The binder covered a surface built largely from loops on a GAF domain-containing protein from Alphaproteobacteria. Strands and short helices bordered these loops, mixing aromatic side chains with charged groups and exposed backbone. All structures and binding outcomes described here came from computational prediction, and none was measured in an assay.

Target sequence: MTDHSAALASFDKAIAAAKGADEAFKALQDLARASVGAKLFTVMLVDMANDVSRRAYTSDPENYPASGTKPINYGPWFDIVHKQRAFFVANTIEDISKVFFDHELINTLGCQSVVNMPIIIRDELVGTMNILDVEGYYTPERVEMVREVLSIPAKLAVLVARG

Starting minibinder, the first lead: GVEYSEEEREKLDSPEFRELLRIYNHAEDLADAERRVRAYLAENVAPEDQERYLELFRLYAREYGAEI

The predicted pose of the binder on its target:
Amino acid sequence: MTDHSAALASFDKAIAAAKGADEAFKALQDLARASVGAKLFTVMLVDMANDVSRRAYTSDPENYPASGTKPINYGPWFDIVHKQRAFFVANTIEDISKVFFDHELINTLGCQSVVNMPIIIRDELVGTMNILDVEGYYTPERVEMVREVLSIPAKLAVLVARG
Amino acid sequence: GVEYSEEEREKLDSPEFRELLRIYNHAEDLADAERRVRAYLAENVAPEDQERYLELFRLYAREYGAEI
């Protein structure tokens, strides 16, 4: 059993002090890096009532800038995170390419694995936390660690970001 | 998934189509994306193909629309 107490204590302090969305999601990024690992980290926020999403936070603003709202890309991938409320996990660039049209950019950034973790609050998909790393990085054990360590903190970060 | 014709696959594999994807991903919002995509198509794609590239982009994004 891996002990994440120090990383969670740091997150607790950071989220208590956070003054807005950027600081809340930065705290979540720091927790993800300290616990599981994330070469690339983003948060997408989803507003299904208005059929829009936006990248609210990014660790790489040059390549994946934070954005205003854009239409949700409904489709098979979205059904996984929304209808099934399941993690999407891929551990090769080939598998990423089946659903990510920007797989060439992802690969150029040194990433060949991804976890998209849905964030569910009040029975609604409010966003995804997205972490990417090298080929094969998100083993079943690491995916369970993401669920254990980051699921609740991600909900807290979203709620703090809302104000 | 969607099956694309040979003509559609040629456009999907084109450098122009990759640039549409990059423009969309880097846009500030939908209005900015529309402006940049239209400007790019006007300058870099033959007029008779511009609407087809836009239609393909919309279909492709639904099929391969996972986001980070």

## Proline at the C-terminus

For binder Ile68→Pro, the model output was essentially unaltered binding. The terminal isoleucine had rested against target Tyr64, Phe100, Asn130 and Leu132. Proline kept most of this largely hydrophobic seat and the backbone hydrogen bond to target Arg55, adding another to Thr42. The lead retained isoleucine.

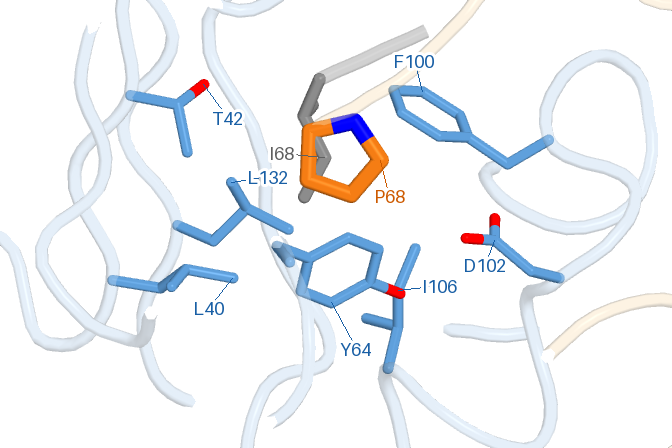
Ile68→Pro near target Tyr64, Phe100 and Leu132, with the old side chain gray, the new one orange and target residues blue. The close-ups each come from a single predicted structure, whose polar contacts are dashed; the description keeps to bonds found in a majority of the models.

## Positions 21, 25 and 62

Introducing Leu21→Ala, Asn25→Asp and Arg62→Asn gave looser predicted binding. Binder Leu21 had leaned on target Phe101, Asn25 had hydrogen-bonded to target Arg55 and the Asn63 backbone, and Arg62 had been peripheral. The discarded mutant could not be placed reliably, leaving the individual effects unknown.

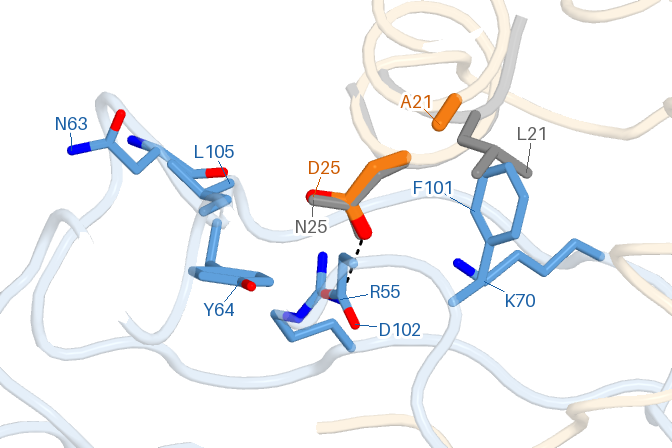
Leu21→Ala and Asn25→Asp near target Arg55, Asn63 and Phe101.

## Aspartate at position 27

Compared with the current lead, Ala27→Asp produced roughly equivalent predicted binding. This binder loop residue grazed target Ser67 and Lys70 as alanine, and only Pro65 as aspartate. The added carboxylate found no partner, and alanine stayed.

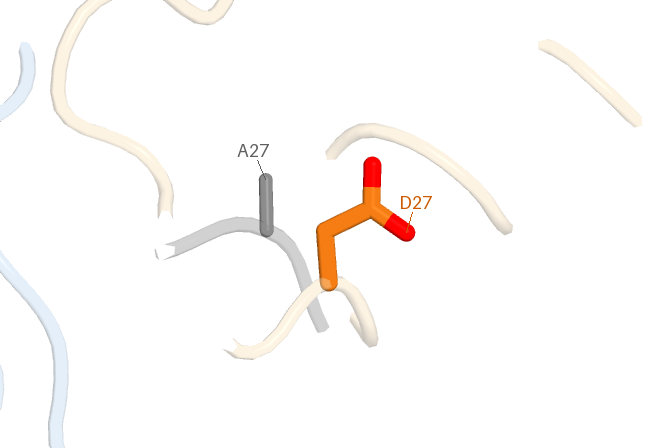
Ala27→Asp, with no target residue close enough to be drawn.

## Lysine at position 24

The computed effect of Tyr24→Lys on binding was about neutral. In the binder's second helix, tyrosine had lain against target Lys70. The pose shifted, and the new lysine hydrogen-bonded to target Asn73 and the Tyr74 backbone, while binder Leu21 left target Phe101 for Pro71. This apparently even trade was not adopted.

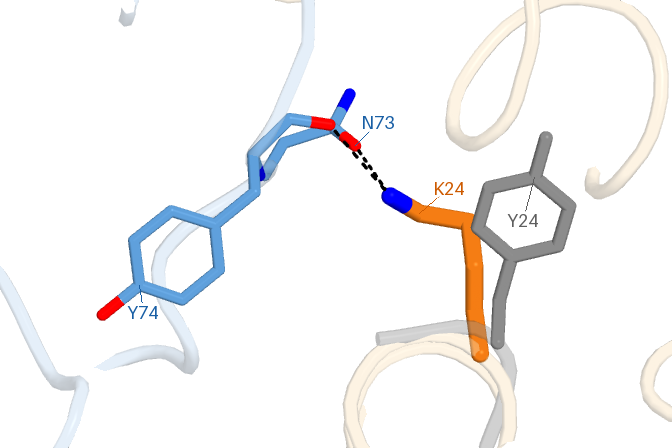
Tyr24→Lys near target Asn73 and Tyr74, with the old binder laid onto the new pose.

## Charge reversal at position 63

For Glu63→Lys, the model indicated little change in binding. The glutamate, in the binder's fourth helix, had only brushed target Pro76, and lysine made no lasting contact. Charge seemed to matter little here, and the lead stood.

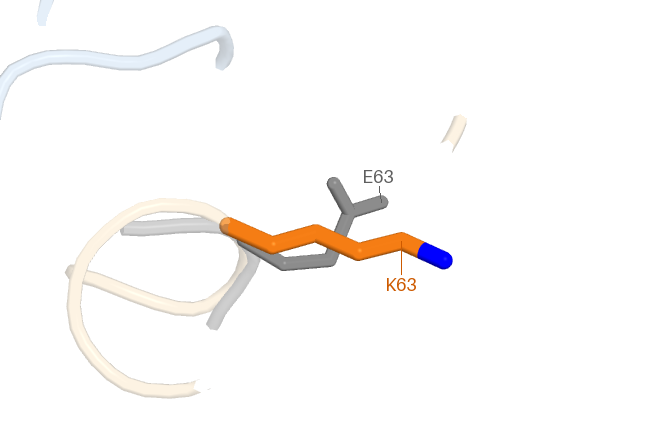
Glu63→Lys, with no target residue near enough to be shown.

## Asparagine at position 66

With Ala66→Asn introduced, predicted binding became tighter. Like alanine, asparagine nestled against target Trp77 and Phe100 in the binder's tail, and its amide hydrogen-bonded to target Asn73 and the Val99 backbone. Neighboring binder Glu67 gave up Asn73 and formed salt bridges with target Arg55 and Lys70. A small amide probably suited this partly aromatic, partly polar site. The mutant became the lead.

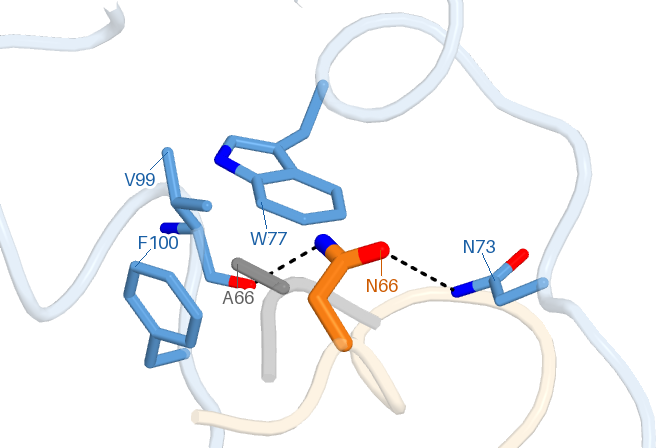
Ala66→Asn among target Asn73, Trp77, Val99 and Phe100.

## Positions 21, 27 and 63

Relative to the current lead, Leu21→Phe, Ala27→Arg and Glu63→Ile produced much looser predicted binding. Binder Leu21 had touched target Phe101, the Ala27 backbone had bonded to target Lys70, and Glu63 had been marginal. Crowding or repulsion between arginine and Lys70 was conceivable, but the rejected mutant gave no dependable pose to check.

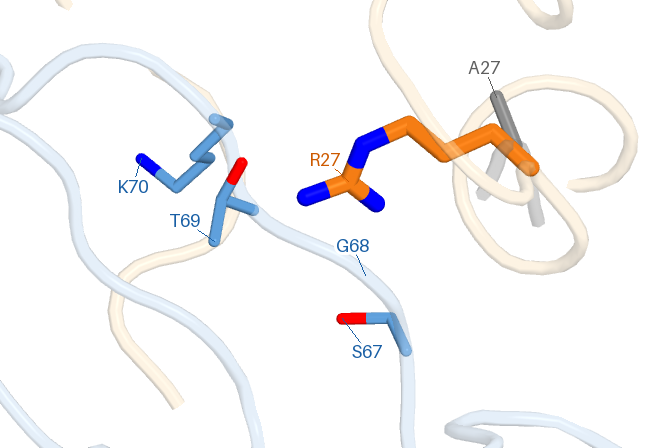
Ala27→Arg near target Ser67, Gly68, Thr69 and Lys70.

## Positions 27, 28 and 67

The predicted effect of Ala27→Thr, Glu28→Lys and Glu67→Gln was detrimental. Binder Ala27 and Glu28 had hydrogen-bonded to target Lys70 and Gly68, respectively, and Glu67 had paired with Arg55 and Lys70. Removing negative charge near these basic residues may have hurt, although the mutant's placement was uncertain. It was dropped.

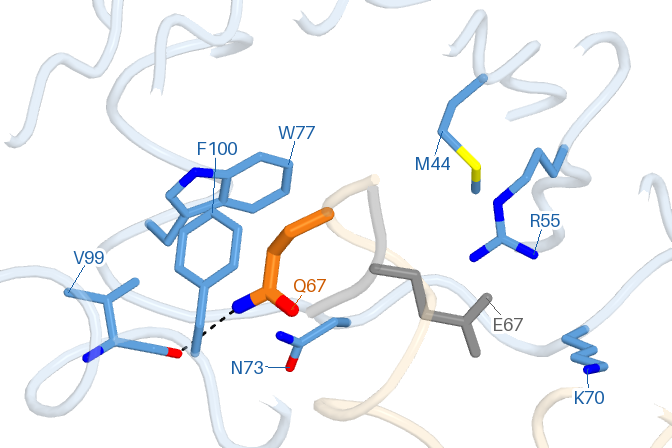
Glu67→Gln near target Met44, Arg55 and Lys70.

## Positions 27, 28 and 64

For Ala27→Leu, Glu28→Gln and Tyr64→Phe, the model output was severely impaired binding. The first two mutations altered the binder loop facing target Gly68 and Lys70, and the third removed a hydroxyl from the tail residue beside target Phe101. No trustworthy pose emerged to explain the loss, and none was kept.

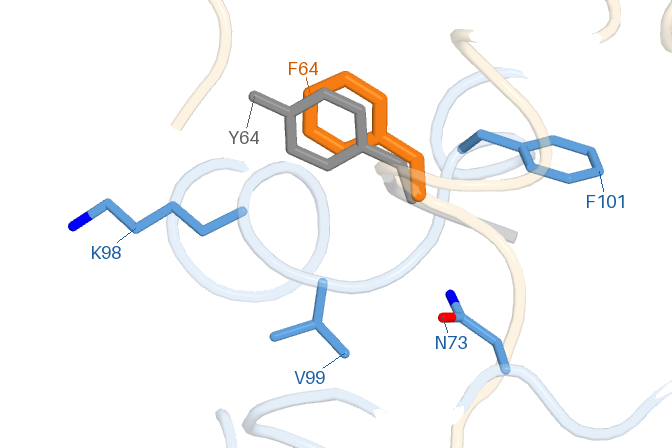
Binder Tyr64→Phe near target Lys98, Val99 and Phe101, with the mutant laid onto the earlier design's pose.

## Isoleucine at position 61

Introducing Ala61→Ile gave much tighter predicted binding. From the binder's fourth helix, alanine had scarcely reached target Phe101, whereas isoleucine pressed against its ring. Binder Asn25 also gained contact with that ring. Fuller burial of the aromatic surface likely explained the gain, and this mutant became the lead.

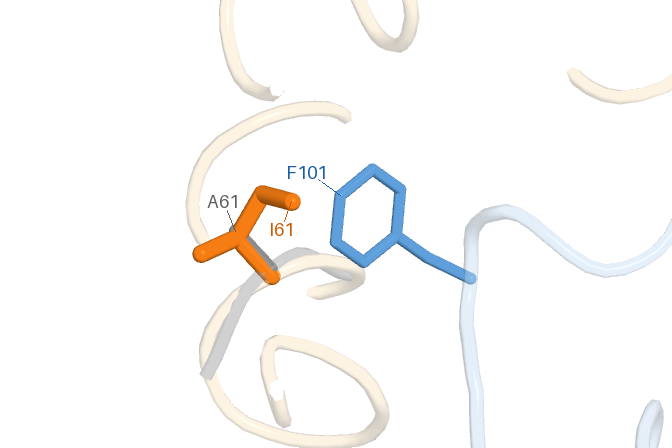
Ala61→Ile beside target Phe101.

## Proline at position 68 in the new lead

Against the current lead, Ile68→Pro produced much weaker predicted binding. Proline lost isoleucine's contacts with target Ile106 and Asn130, binder Asn66 lost its bond to target Asn73, and Glu67 left target Met44. Since proline had been tolerated earlier, its rigid, shorter side chain perhaps conflicted with the tail's newer arrangement. Isoleucine remained.

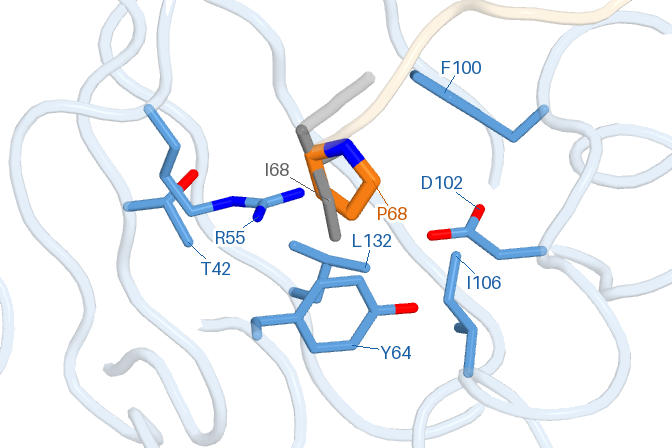
Ile68→Pro near target Thr42, Arg55, Tyr64, Phe100 and Leu132.

## Glutamine at position 67

The computed effect of Glu67→Gln alone was strongly detrimental. The neutral amide forfeited the salt bridges to target Arg55 and Lys70 and settled against Trp77 and Phe100. Binder Tyr64 and Asn66 also lost hydrogen bonds, to target Phe101 and Asn73 respectively. The charge apparently helped hold the whole tail in position, and glutamate was retained.

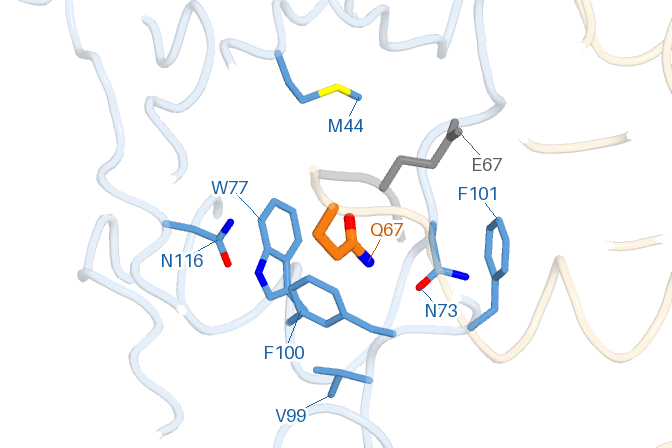
Glu67→Gln near target Met44, Trp77, Phe100 and Asn116.

## Valine at position 25

For Asn25→Val, the model showed binding largely unchanged. Valine preserved contact with target Tyr64 and Phe101 but could not replace asparagine's hydrogen bond to the target Asn63 backbone. That bond seemed dispensable when the aromatic contacts survived. The lead kept asparagine.

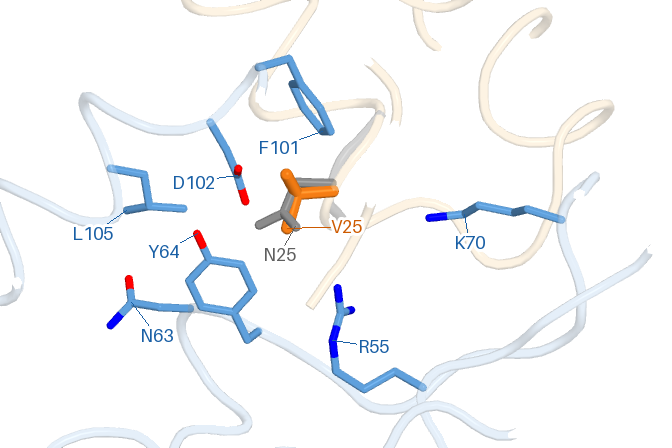
Asn25→Val near target Asn63, Tyr64 and Phe101.

## Positions 24, 60 and 64

With Tyr24→Asn, Tyr60→Gly and Tyr64→Asn introduced, predicted binding tightened. All three binder tyrosines had touched target Phe101. Asn24 kept the backbone bond to target Lys70, Gly60 only skimmed Phe101, and Asn64 kept the backbone pairing with Phe101 while gaining contact with Phe100. Binder Phe17 now reached Phe101 too. Removing bulk may have let the binder settle differently around the ring, though no single mutation could be credited. All three entered the lead.

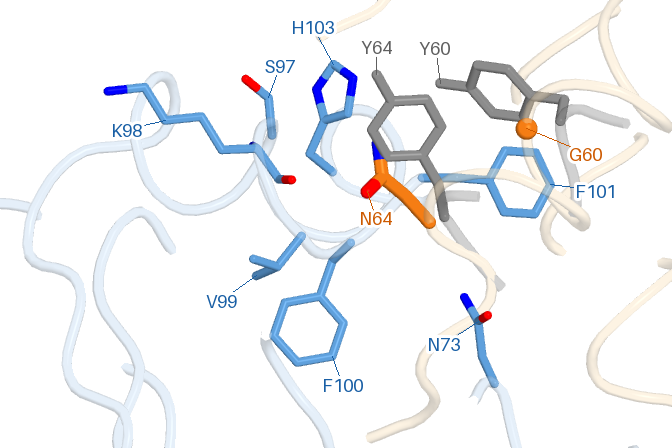
Binder Tyr64→Asn and Tyr60→Gly near target Val99, Phe100 and Phe101.

## Positions 21, 64 and 66

Compared with the current lead, Leu21→Tyr, Asn64→Gln and Asn66→Asp produced far looser predicted binding. Binder Tyr21 kept leucine's partners, but Gln64 bonded to the target Phe101 backbone through its side chain, losing the backbone pairing. Asp66 abandoned target Trp77, Val99 and Phe100 for a salt bridge with Arg55. Disruption of the tail was a plausible cause, though the mutations were not separated. The mutant was set aside.

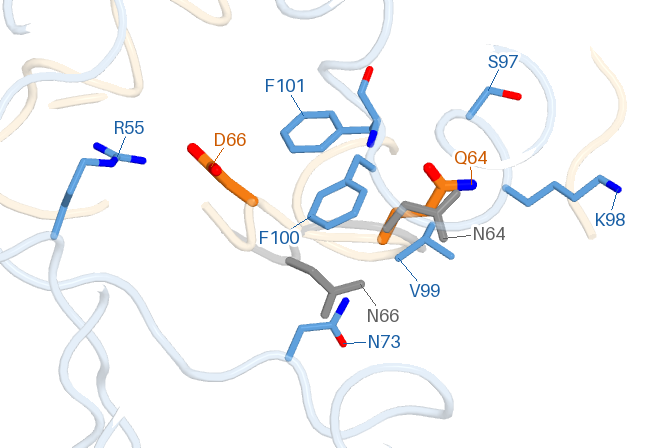
Asn64→Gln and Asn66→Asp near target Arg55, Val99, Phe100 and Phe101.

## Charge reversal at position 22

The predicted effect of Arg22→Glu was sharply unfavorable. From the binder's second helix, arginine had hydrogen-bonded to the target Glu62 backbone and lain against Asn63. Glutamate could not donate that bond and might have been repelled by Glu62, although its pose was unreliable. Arginine stayed.

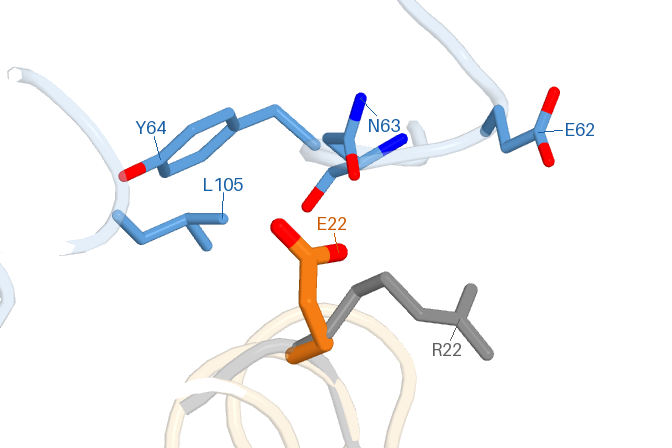
Arg22→Glu near target Glu62 and Asn63, with the mutant laid onto the earlier design's pose.

## What the predictions favored

The best design carried Tyr24→Asn, Tyr60→Gly, Ala61→Ile, Tyr64→Asn and Ala66→Asn. Its interface was modelled with confidence, and its predicted binding far exceeded that of the start.

Final sequence: GVEYSEEEREKLDSPEFRELLRINNHAEDLADAERRVRAYLAENVAPEDQERYLELFRLGIRENGNEI

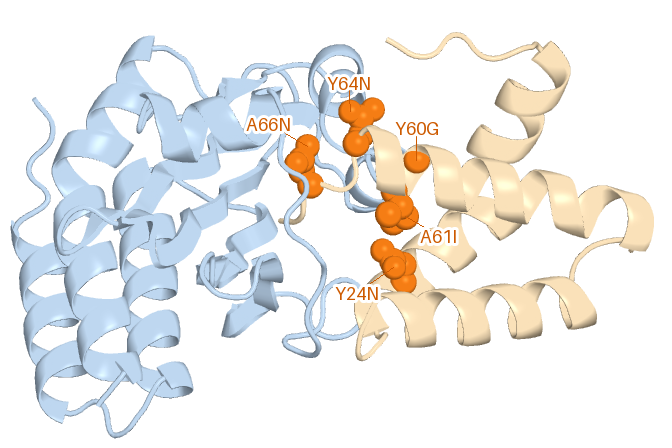
The final complex, with the target pale blue, the binder pale orange and side chains that differ from the start as orange spheres.

The predictions favored hydrophobic cover for target Phe101, supplied by binder Phe17, Leu21, Phe57 and especially Ile61. In the binder's tail, they favored backbone pairing from position 64 to target Phe101, a small amide at 66 beside Trp77 and Val99, a carboxylate at 67 for Arg55, and isoleucine at 68 against Tyr64, Phe100 and Leu132. Binder position 22 preferred arginine, a hydrogen-bond donor for the target Glu62 backbone.

Single mutations at binder positions 25, 27 and 63 made little predicted difference, and the tyrosines at 24, 60 and 64 could be replaced together. The changes to avoid were an acid at 22, loss of the charge at 67, and proline at 68 once Asn66 and Ile61 were in place.